Side-chain requirements for a nanobody against the RNA-binding protein KhpA

The site considered here on the RNA-binding protein KhpA posed a problem of mixed chemistry. Its helices placed aliphatic side chains, a methionine and a tyrosine beside small hydroxyl-bearing and charged residues. A binder had to cover this surface closely without paying too much to strip water from the polar groups on either partner.

The target sequence was: MRDLTELVHYIAASMVDDPSQVRVSVRRGPETTYLIHVAPGEEGRVIGRQGRIIQAIRTVARTVAEPRSRVQVDVAAPKKAA

The starting nanobody (VHH) was: EVQLVESGGGVVQPGGSLRLSCAASGSIEWLPVTAWYRQAPGKQRELVALILSNGFTISADSVKGRFTISRVNAKDTVYLQMNSLRPEDTALYYCYMFDLKSQEFKAYWGQGTLVTVSS

Co-folded model of the target and the binder:
């Protein structure tokens, strides 16, 4: 199985102001989900207007993934500030 | 707008080597995801190898140990060194690059270079 973590991380980190807080977690299941975490308030930079950026990331990930693999890419919901 | 031109394809015997080149019409420093794909007759296009601008690579299992992708930013060129070629490597090979400079997040494809491996 191809691991797309570094690909997804690289693209997401290119979209935000604080790339040091970008993290990608992987959840295995019927589909492999790459979950993008960013600094609070930067989620929109990875989603883009009308979802344009996150959809481009999904397209790249699926192009790079093995043909029969099912891959999802999502942006983590903001955590509540302490 | 970036144009990609592949070269280096040809006819070679099994066990032979070829080096493919993909020249970009502009700087590839802003194209951090670069790759080679191939499509054999009657099959879907598949990834051969990918290289990120930070040096990370992904290769298809079928080519690991035989093919090496590299990029040279000073030449705006991505290469695929193909060794120990097999008949199943026969395909049209396409160059692929992502543009992160534009806010459109655009992918570019070349027109392809044909590799034929036959005895």
């Amino acid at each position: 199985m191809r691991d797309l973590t570094e690909l997804v991380h690289y693209i997401a980190a290119s979209m935000v102001d604080d790339p040091s807080q970008v993290r990608v977690s992987v959840r295995r299941g019927p589909e492999t989900t790459y979950l993008i975490h960013v600094a609070p308030g930067e989620e929109g930079r990875v989603i883009g207007r009308q979802g344009r950026i996150i959809q481009a990331i999904r397209t790249v990930a699926r192009t790079v993934a093995e043909p029969r693999s099912r891959v999802q890419v999502d942006v983590a919901a903001p955590k509540k500030a302490a | 707008e970036v144009q990609l031109v592949e070269s280096g394809g040809g006819v070679v015997q099994p066990g032979g080597s070829l080096r493919l080149s993909c020249a970009a019409s502009g700087s590839i420093e802003w194209l951090p995801v670069t790759a080679w794909y191939r499509q054999a007759p009657g099959k879907q296009r598949e990834l051969v190898a990918l290289i990120l601008s930070n040096g990370f690579t992904i290769s298809a299992d079928s080519v690991k140990g035989r093919f090496t992708i590299s990029r040279v930013n000073a030449k705006d060129t991505v290469y695929l060194q193909m060794n120990s070629l097999r008949p199943e490597d026969t395909a049209l090979y396409y160059c692929y690059m992502f543009d992160l400079k534009s806010q459109e997040f655009k992918a570019y494809w070349g027109q392809g270079t044909l590799v034929t491996v036959s005895s």

Residues were numbered sequentially along each chain, not by an antibody scheme. All structures and outcomes were computed predictions, and none was confirmed by experiment.

Step 1. F105D, in CDR3, made computed binding go down sharply from that of the starting design. The phenylalanine had rested against target M15 and A56, whereas the aspartate variant could not be placed reliably on the target. A short, charged side chain was probably a poor substitute on this nonpolar patch, and F105 was retained.

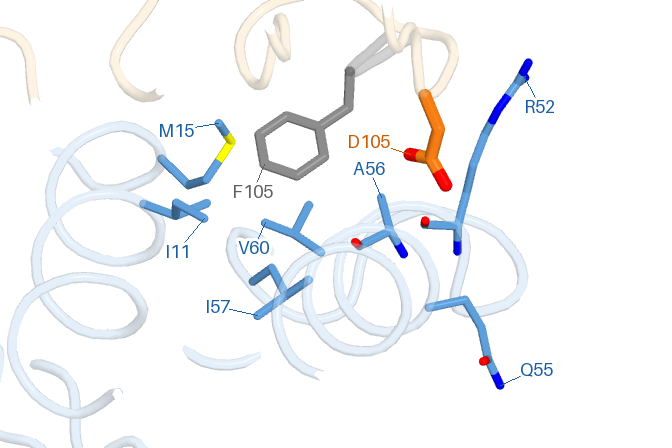
F105D is laid onto the earlier pose, with the old side chain in gray, the new one in orange and target residues, including M15 and A56, in blue. The close-ups each come from a single predicted structure, whose polar contacts are dashed; the text goes by what most predictions agree on, which may be fewer bonds.

Step 2. F56Y, in CDR2, gave a better predicted binder, which became the best design so far. Both rings lay against target E6. The added hydroxyl may have suited this polar surface, but no new hydrogen bond appeared to explain the gain.

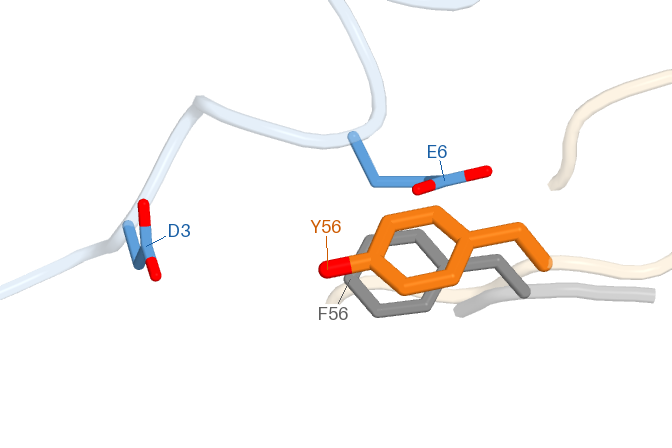
F56Y is shown beside target D3 and E6.

Step 3. P32A in CDR1, N54R in CDR2 and F105L in CDR3 together lowered computed binding and were discarded. Binder P32 and N54 had both pressed against target Y10, which their replacements only grazed. Leucine at 105 still met target M15 and I53 but lost A56. Any of these thinner contacts could have contributed.

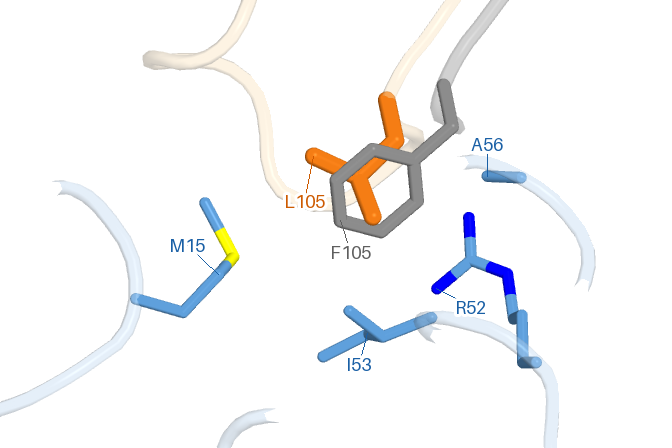
F105L is shown among target M15, R52, I53 and A56.

Step 4. Y56I produced a much poorer predicted binder, so the tyrosine stayed. Isoleucine still touched target E6, while binder V33 moved from target L7 to V60 and binder L100 reached target M15. A branched side chain may have failed to reproduce the flat face of the ring, altering how the binder sat.

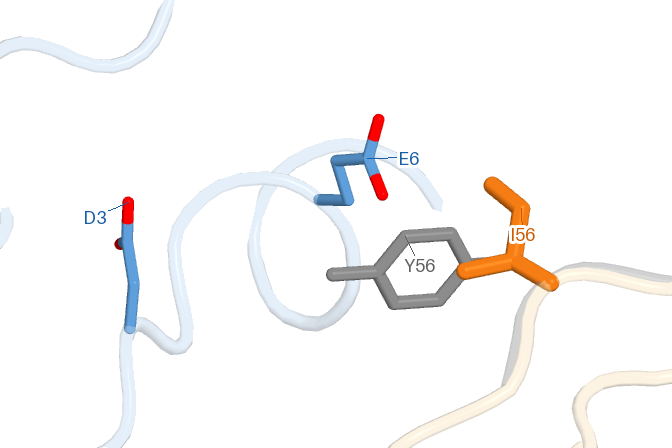
Y56I is shown with target D3 and E6.

Step 5. With V33S in CDR1, the design was expected to be a far weaker binder, and the change was dropped. Valine had made a nonpolar contact with target L7, and the serine variant had no dependable bound arrangement. Serine was probably too small or too polar to cover the leucine.

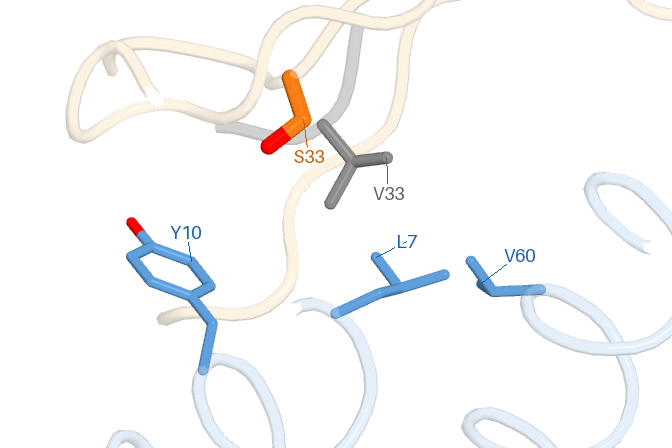
V33S is superimposed on the earlier pose near target L7, Y10 and V60.

Step 6. P32L on its own made computed binding go down and was not kept. Proline had sat firmly against target Y10, whereas leucine only brushed Y10, I11 and S14. Binder L100 gained target M15, but binder V33 lost target L7. Wider but looser contact apparently did not replace a close fit in this background.

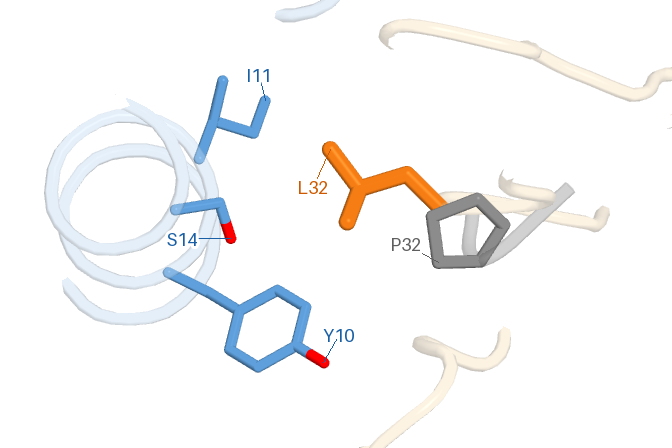
P32L is shown alongside target Y10, I11 and S14.

Step 7. Y56R gave a far poorer predicted binder and was set aside. Arginine kept the contact with target E6 and added a salt bridge to it. Ion pairs near solvent often yield little, because both charges are already well hydrated, and this one seemingly could not compensate for the missing ring.

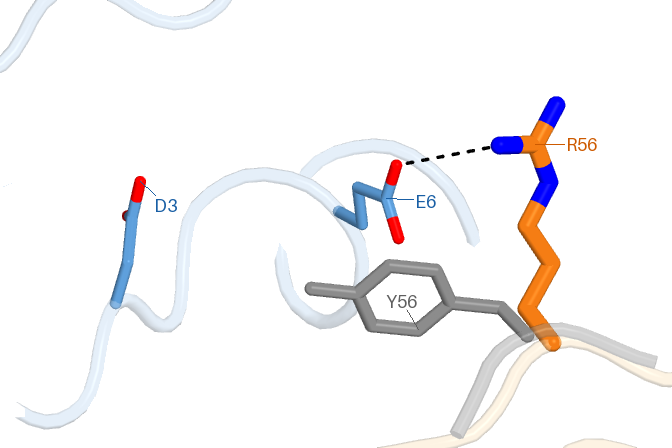
Y56R is drawn next to target D3 and E6.

Step 8. V33M in CDR1, combined with L52R and S53L in CDR2, sent computed binding steeply down, and none was kept. Previously, binder V33 and L52 had covered target L7, while binder L52 and S53 had engaged target Y10, the serine through a hydrogen bond. The variant gave no trustworthy model of the complex. A charge in a nonpolar contact and crowding by larger side chains were plausible causes that could not be separated.

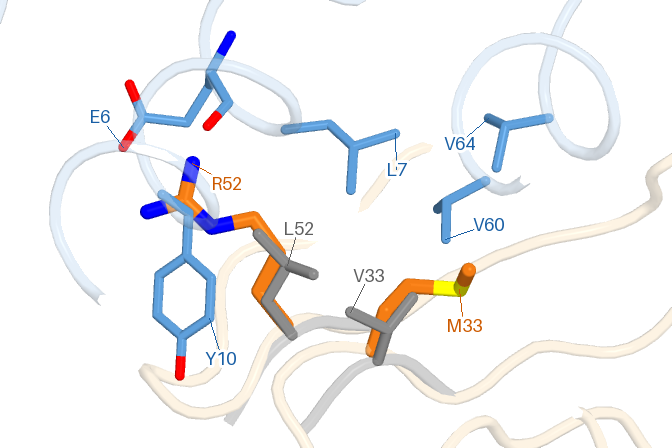
L52R and V33M are laid onto the earlier pose near target E6, L7, Y10, V60 and V64.

Step 9. S53G raised computed binding, and this variant became the best design so far. The hydrogen bond from serine to target Y10 disappeared, leaving glycine in only faint contact. The contacts alone did not explain the gain, although the lack of a side chain may have let CDR2 settle more comfortably.

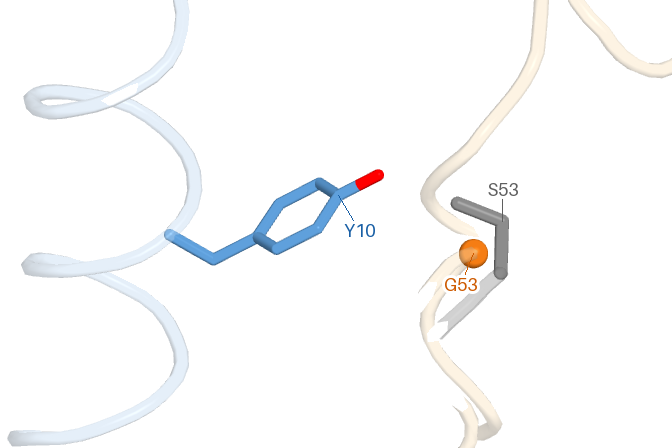
S53G is shown beside target Y10.

Step 10. Y56K was expected to give a weaker binder and was not adopted. Like arginine, lysine lay against target E6 and formed a salt bridge with it. Binder V33 gained target V60, but binder L100 and F105 lost target Y10 and M15, respectively. Again, complementary charge appeared to be worth less here than an aromatic ring.

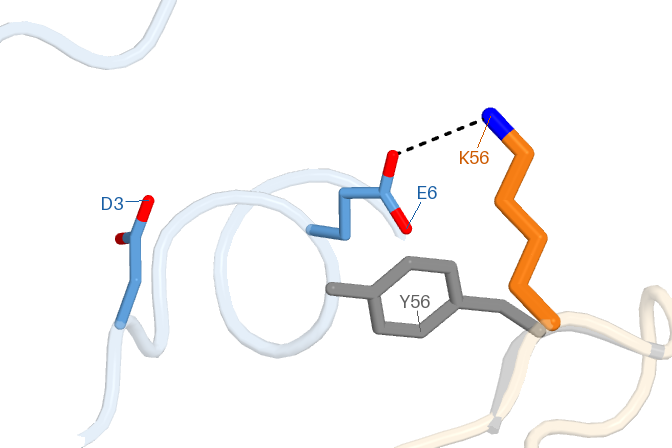
Y56K is shown with target D3 and E6.

Step 11. G53W caused a large fall in computed binding, so glycine remained. Where glycine had only skimmed target Y10, tryptophan left the binder without a reliable placement. The bulky indole probably did not fit the space available.

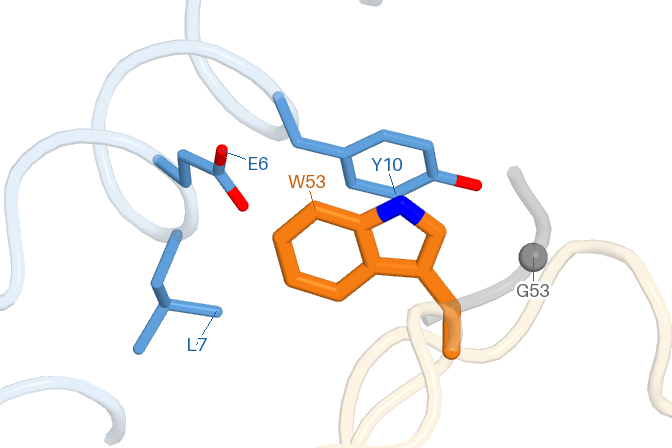
G53W is shown near target E6, L7 and Y10.

Step 12. L50E and N54H in CDR2, with F98W in CDR3, yielded a much poorer predicted binder and were discarded. Binder L50 had contacted target V64, binder N54 target Y10, and binder F98 target A56 and V60. The new complex was too uncertain for contacts to be assigned. A carboxylate facing valine or an oversized ring against the helix could have been responsible, but no change was tested alone.

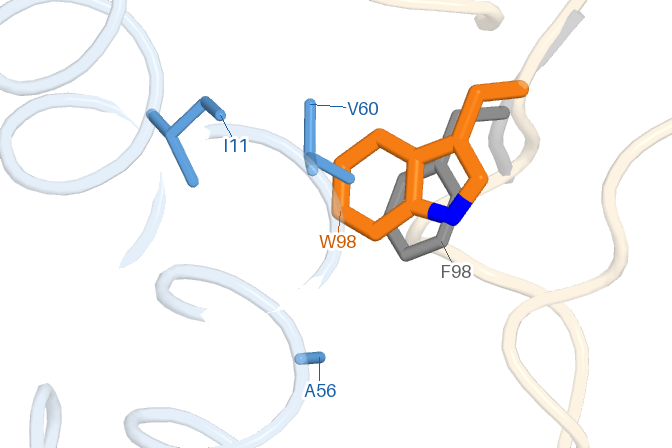
F98W is shown with target I11, A56 and V60.

Step 13. P32L in CDR1, with L100K and F105L in CDR3, made computed binding go up, and all three entered the best design so far. Binder L32 now lay firmly against target I11 as well as Y10. At position 100, leucine had contacted target Y10, I11 and M15, whereas lysine ran along S14 and M15 and donated a hydrogen bond to the S14 backbone, a role suited to its long stem and polar tip. Binder L105 preserved the contacts with target M15, I53 and A56. Elsewhere, binder W30 gained a hydrogen bond to target Y10 and contact with S14, and binder Y96 shifted from target T63 to V60. Since P32L had been unfavorable in step 6 and F105L had been part of the loss in step 3, the gain probably depended on context, and no single change could be credited.

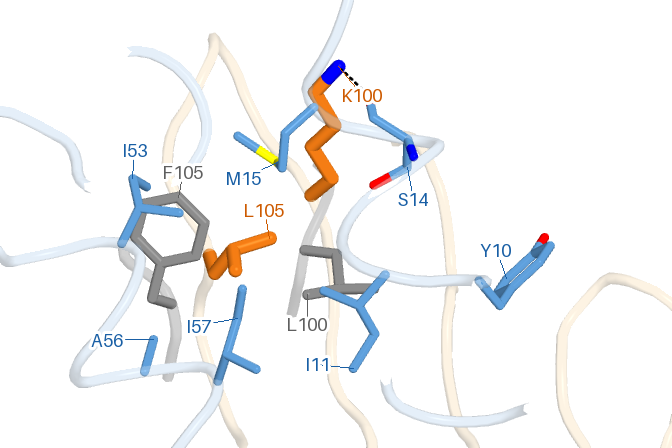
F105L and L100K are shown with target residues including S14, M15, I53 and A56.

Step 14. G53W, repeated in the new background, was again expected to give a much weaker binder and was rejected. This time the indole was modelled against target E6, L7 and Y10, well beyond the reach of glycine. Binder W30 shifted its packing from target S14 to Y10 and binder L105 gained target I11, but binder L47 and L52 lost target R2 and E6, respectively. The extra local contact seemed to come at the expense of the wider fit.

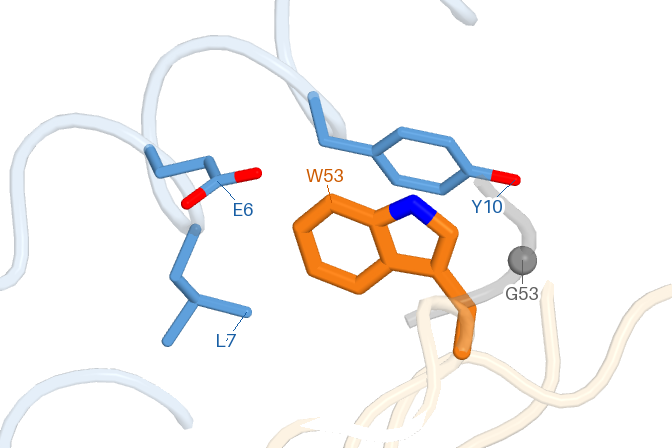
G53W is drawn with target E6, L7 and Y10.

Step 15. Y56F left computed binding about the same, and tyrosine was retained. Either ring lay against target E6. Binder Y37 gained a hydrogen bond to target T63, while binder W109 lost its contact with that residue and binder W30 lost its hydrogen bond to target Y10. The advantage seen in step 2 did not recur, suggesting that the ring mattered more consistently than its hydroxyl.

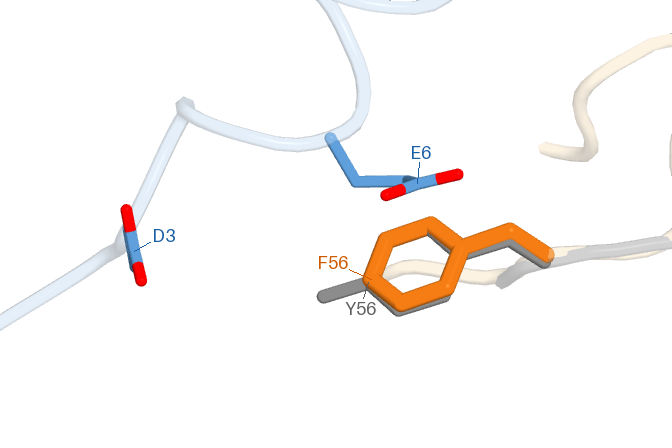
Y56F is shown beside target D3 and E6.

Step 16. G53A in CDR2, with K100I and K106D in CDR3, gave a far poorer predicted binder that was not carried forward. Alanine met target Y10 more closely than glycine had. Isoleucine kept target M15 but lost S14 and the backbone hydrogen bond, and neither residue at 106 engaged the target consistently. Binder L32 gained target S14, while binder W30 lost its hydrogen bond to target Y10 and binder Y96 left target V60. Lost hydrogen bonds, crowding at 53 or the altered charge could each have contributed.

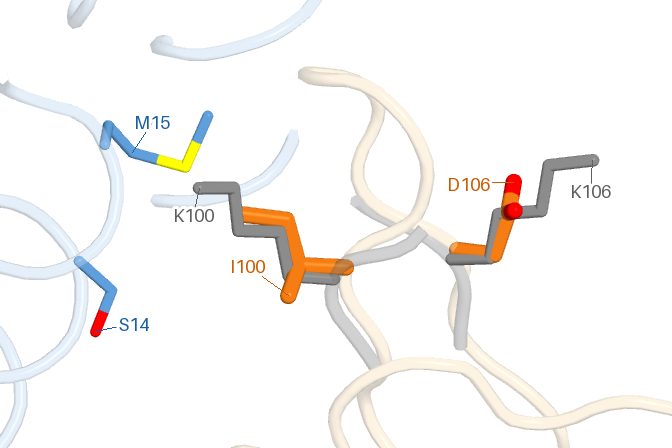
K100I and K106D are shown with target S14 and M15.

Step 17. With W30S in CDR1, computed binding was essentially unchanged, and tryptophan stayed. Serine made no lasting contact, giving up both the hydrogen bond to target Y10 and the contact with S14. Binder L32 reached S14 instead, and at target T63 binder Y37 gained a hydrogen bond as binder W109 lost contact. The interactions of W30 thus appeared dispensable or readily compensated.

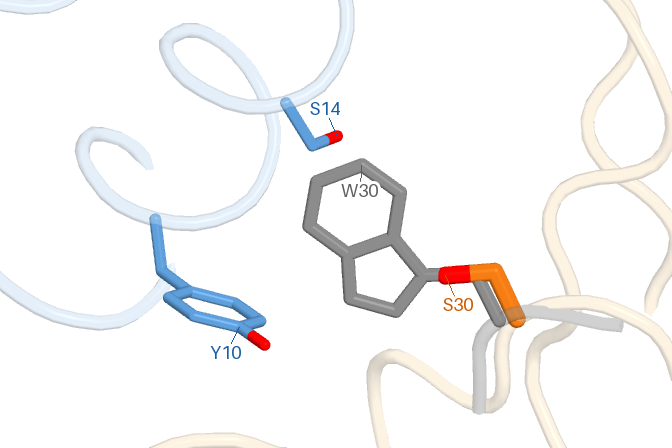
W30S is shown near target Y10 and S14.

Step 18. L105Q made computed binding go down markedly and was discarded. Glutamine still touched target M15 and I53 but lost A56, and contact with target I11 passed from binder L32 to V33. As with aspartate in step 1, a polar group was probably costly on this nonpolar patch.

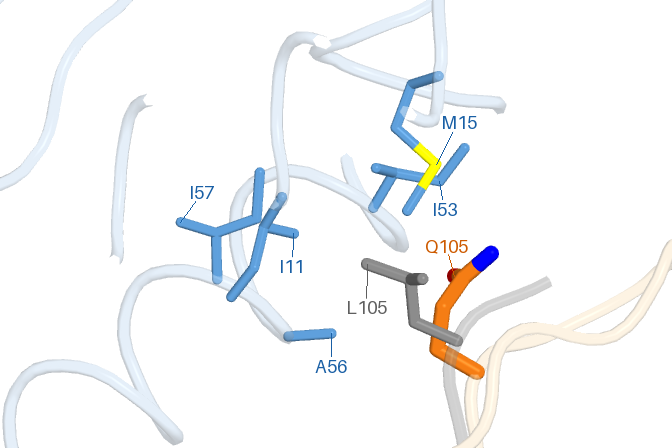
L105Q is shown among target I11, M15, I53, A56 and I57.

The best design overall was that of step 13, which carried P32L, S53G, F56Y, L100K and F105L. It was a far better predicted binder than the starting nanobody, and its interface was modelled with confidence.

Its sequence was: EVQLVESGGGVVQPGGSLRLSCAASGSIEWLLVTAWYRQAPGKQRELVALILGNGYTISADSVKGRFTISRVNAKDTVYLQMNSLRPEDTALYYCYMFDKKSQELKAYWGQGTLVTVSS

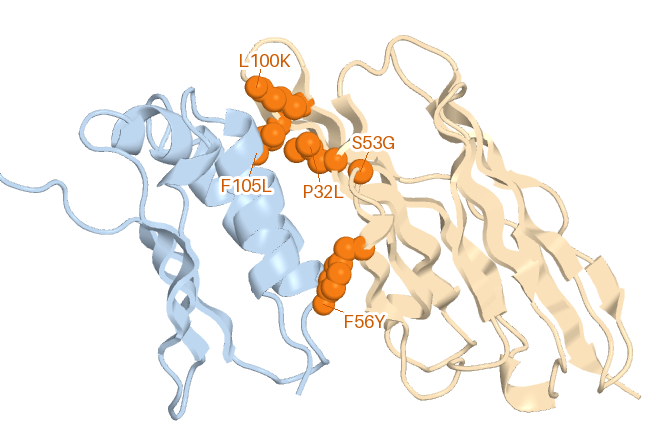
The whole final complex is shown with the target in pale blue, the binder in pale orange and the side chains that differ from the start as orange spheres.

Taken together, the predictions favored nonpolar cover for the target helices. Binder position 105 suited leucine or phenylalanine against target M15, I53 and A56, and position 33 suited valine over serine. Binder F98 covered target I11, A56 and V60, binder L50 met target V64, and binder L52 spanned target E6, L7 and Y10, although these three were changed only in combinations. Binder Y37 and W109 at target T63, L47 and I58 at target R2, and Y96 at target V60 extended the interface but were never varied.

At the more polar parts of the site, the predictions favored an aromatic ring at binder position 56 against target E6, and glycine at 53 beside target Y10. Binder L32 and K100, the latter bonded to the backbone of target S14, were favored as a set with L105, while position 30 tolerated serine. The predictions disfavored polar side chains on the nonpolar patches, bulk at binder position 53, and exchanging the ring at 56 for a branched or basic residue, even one that formed a salt bridge.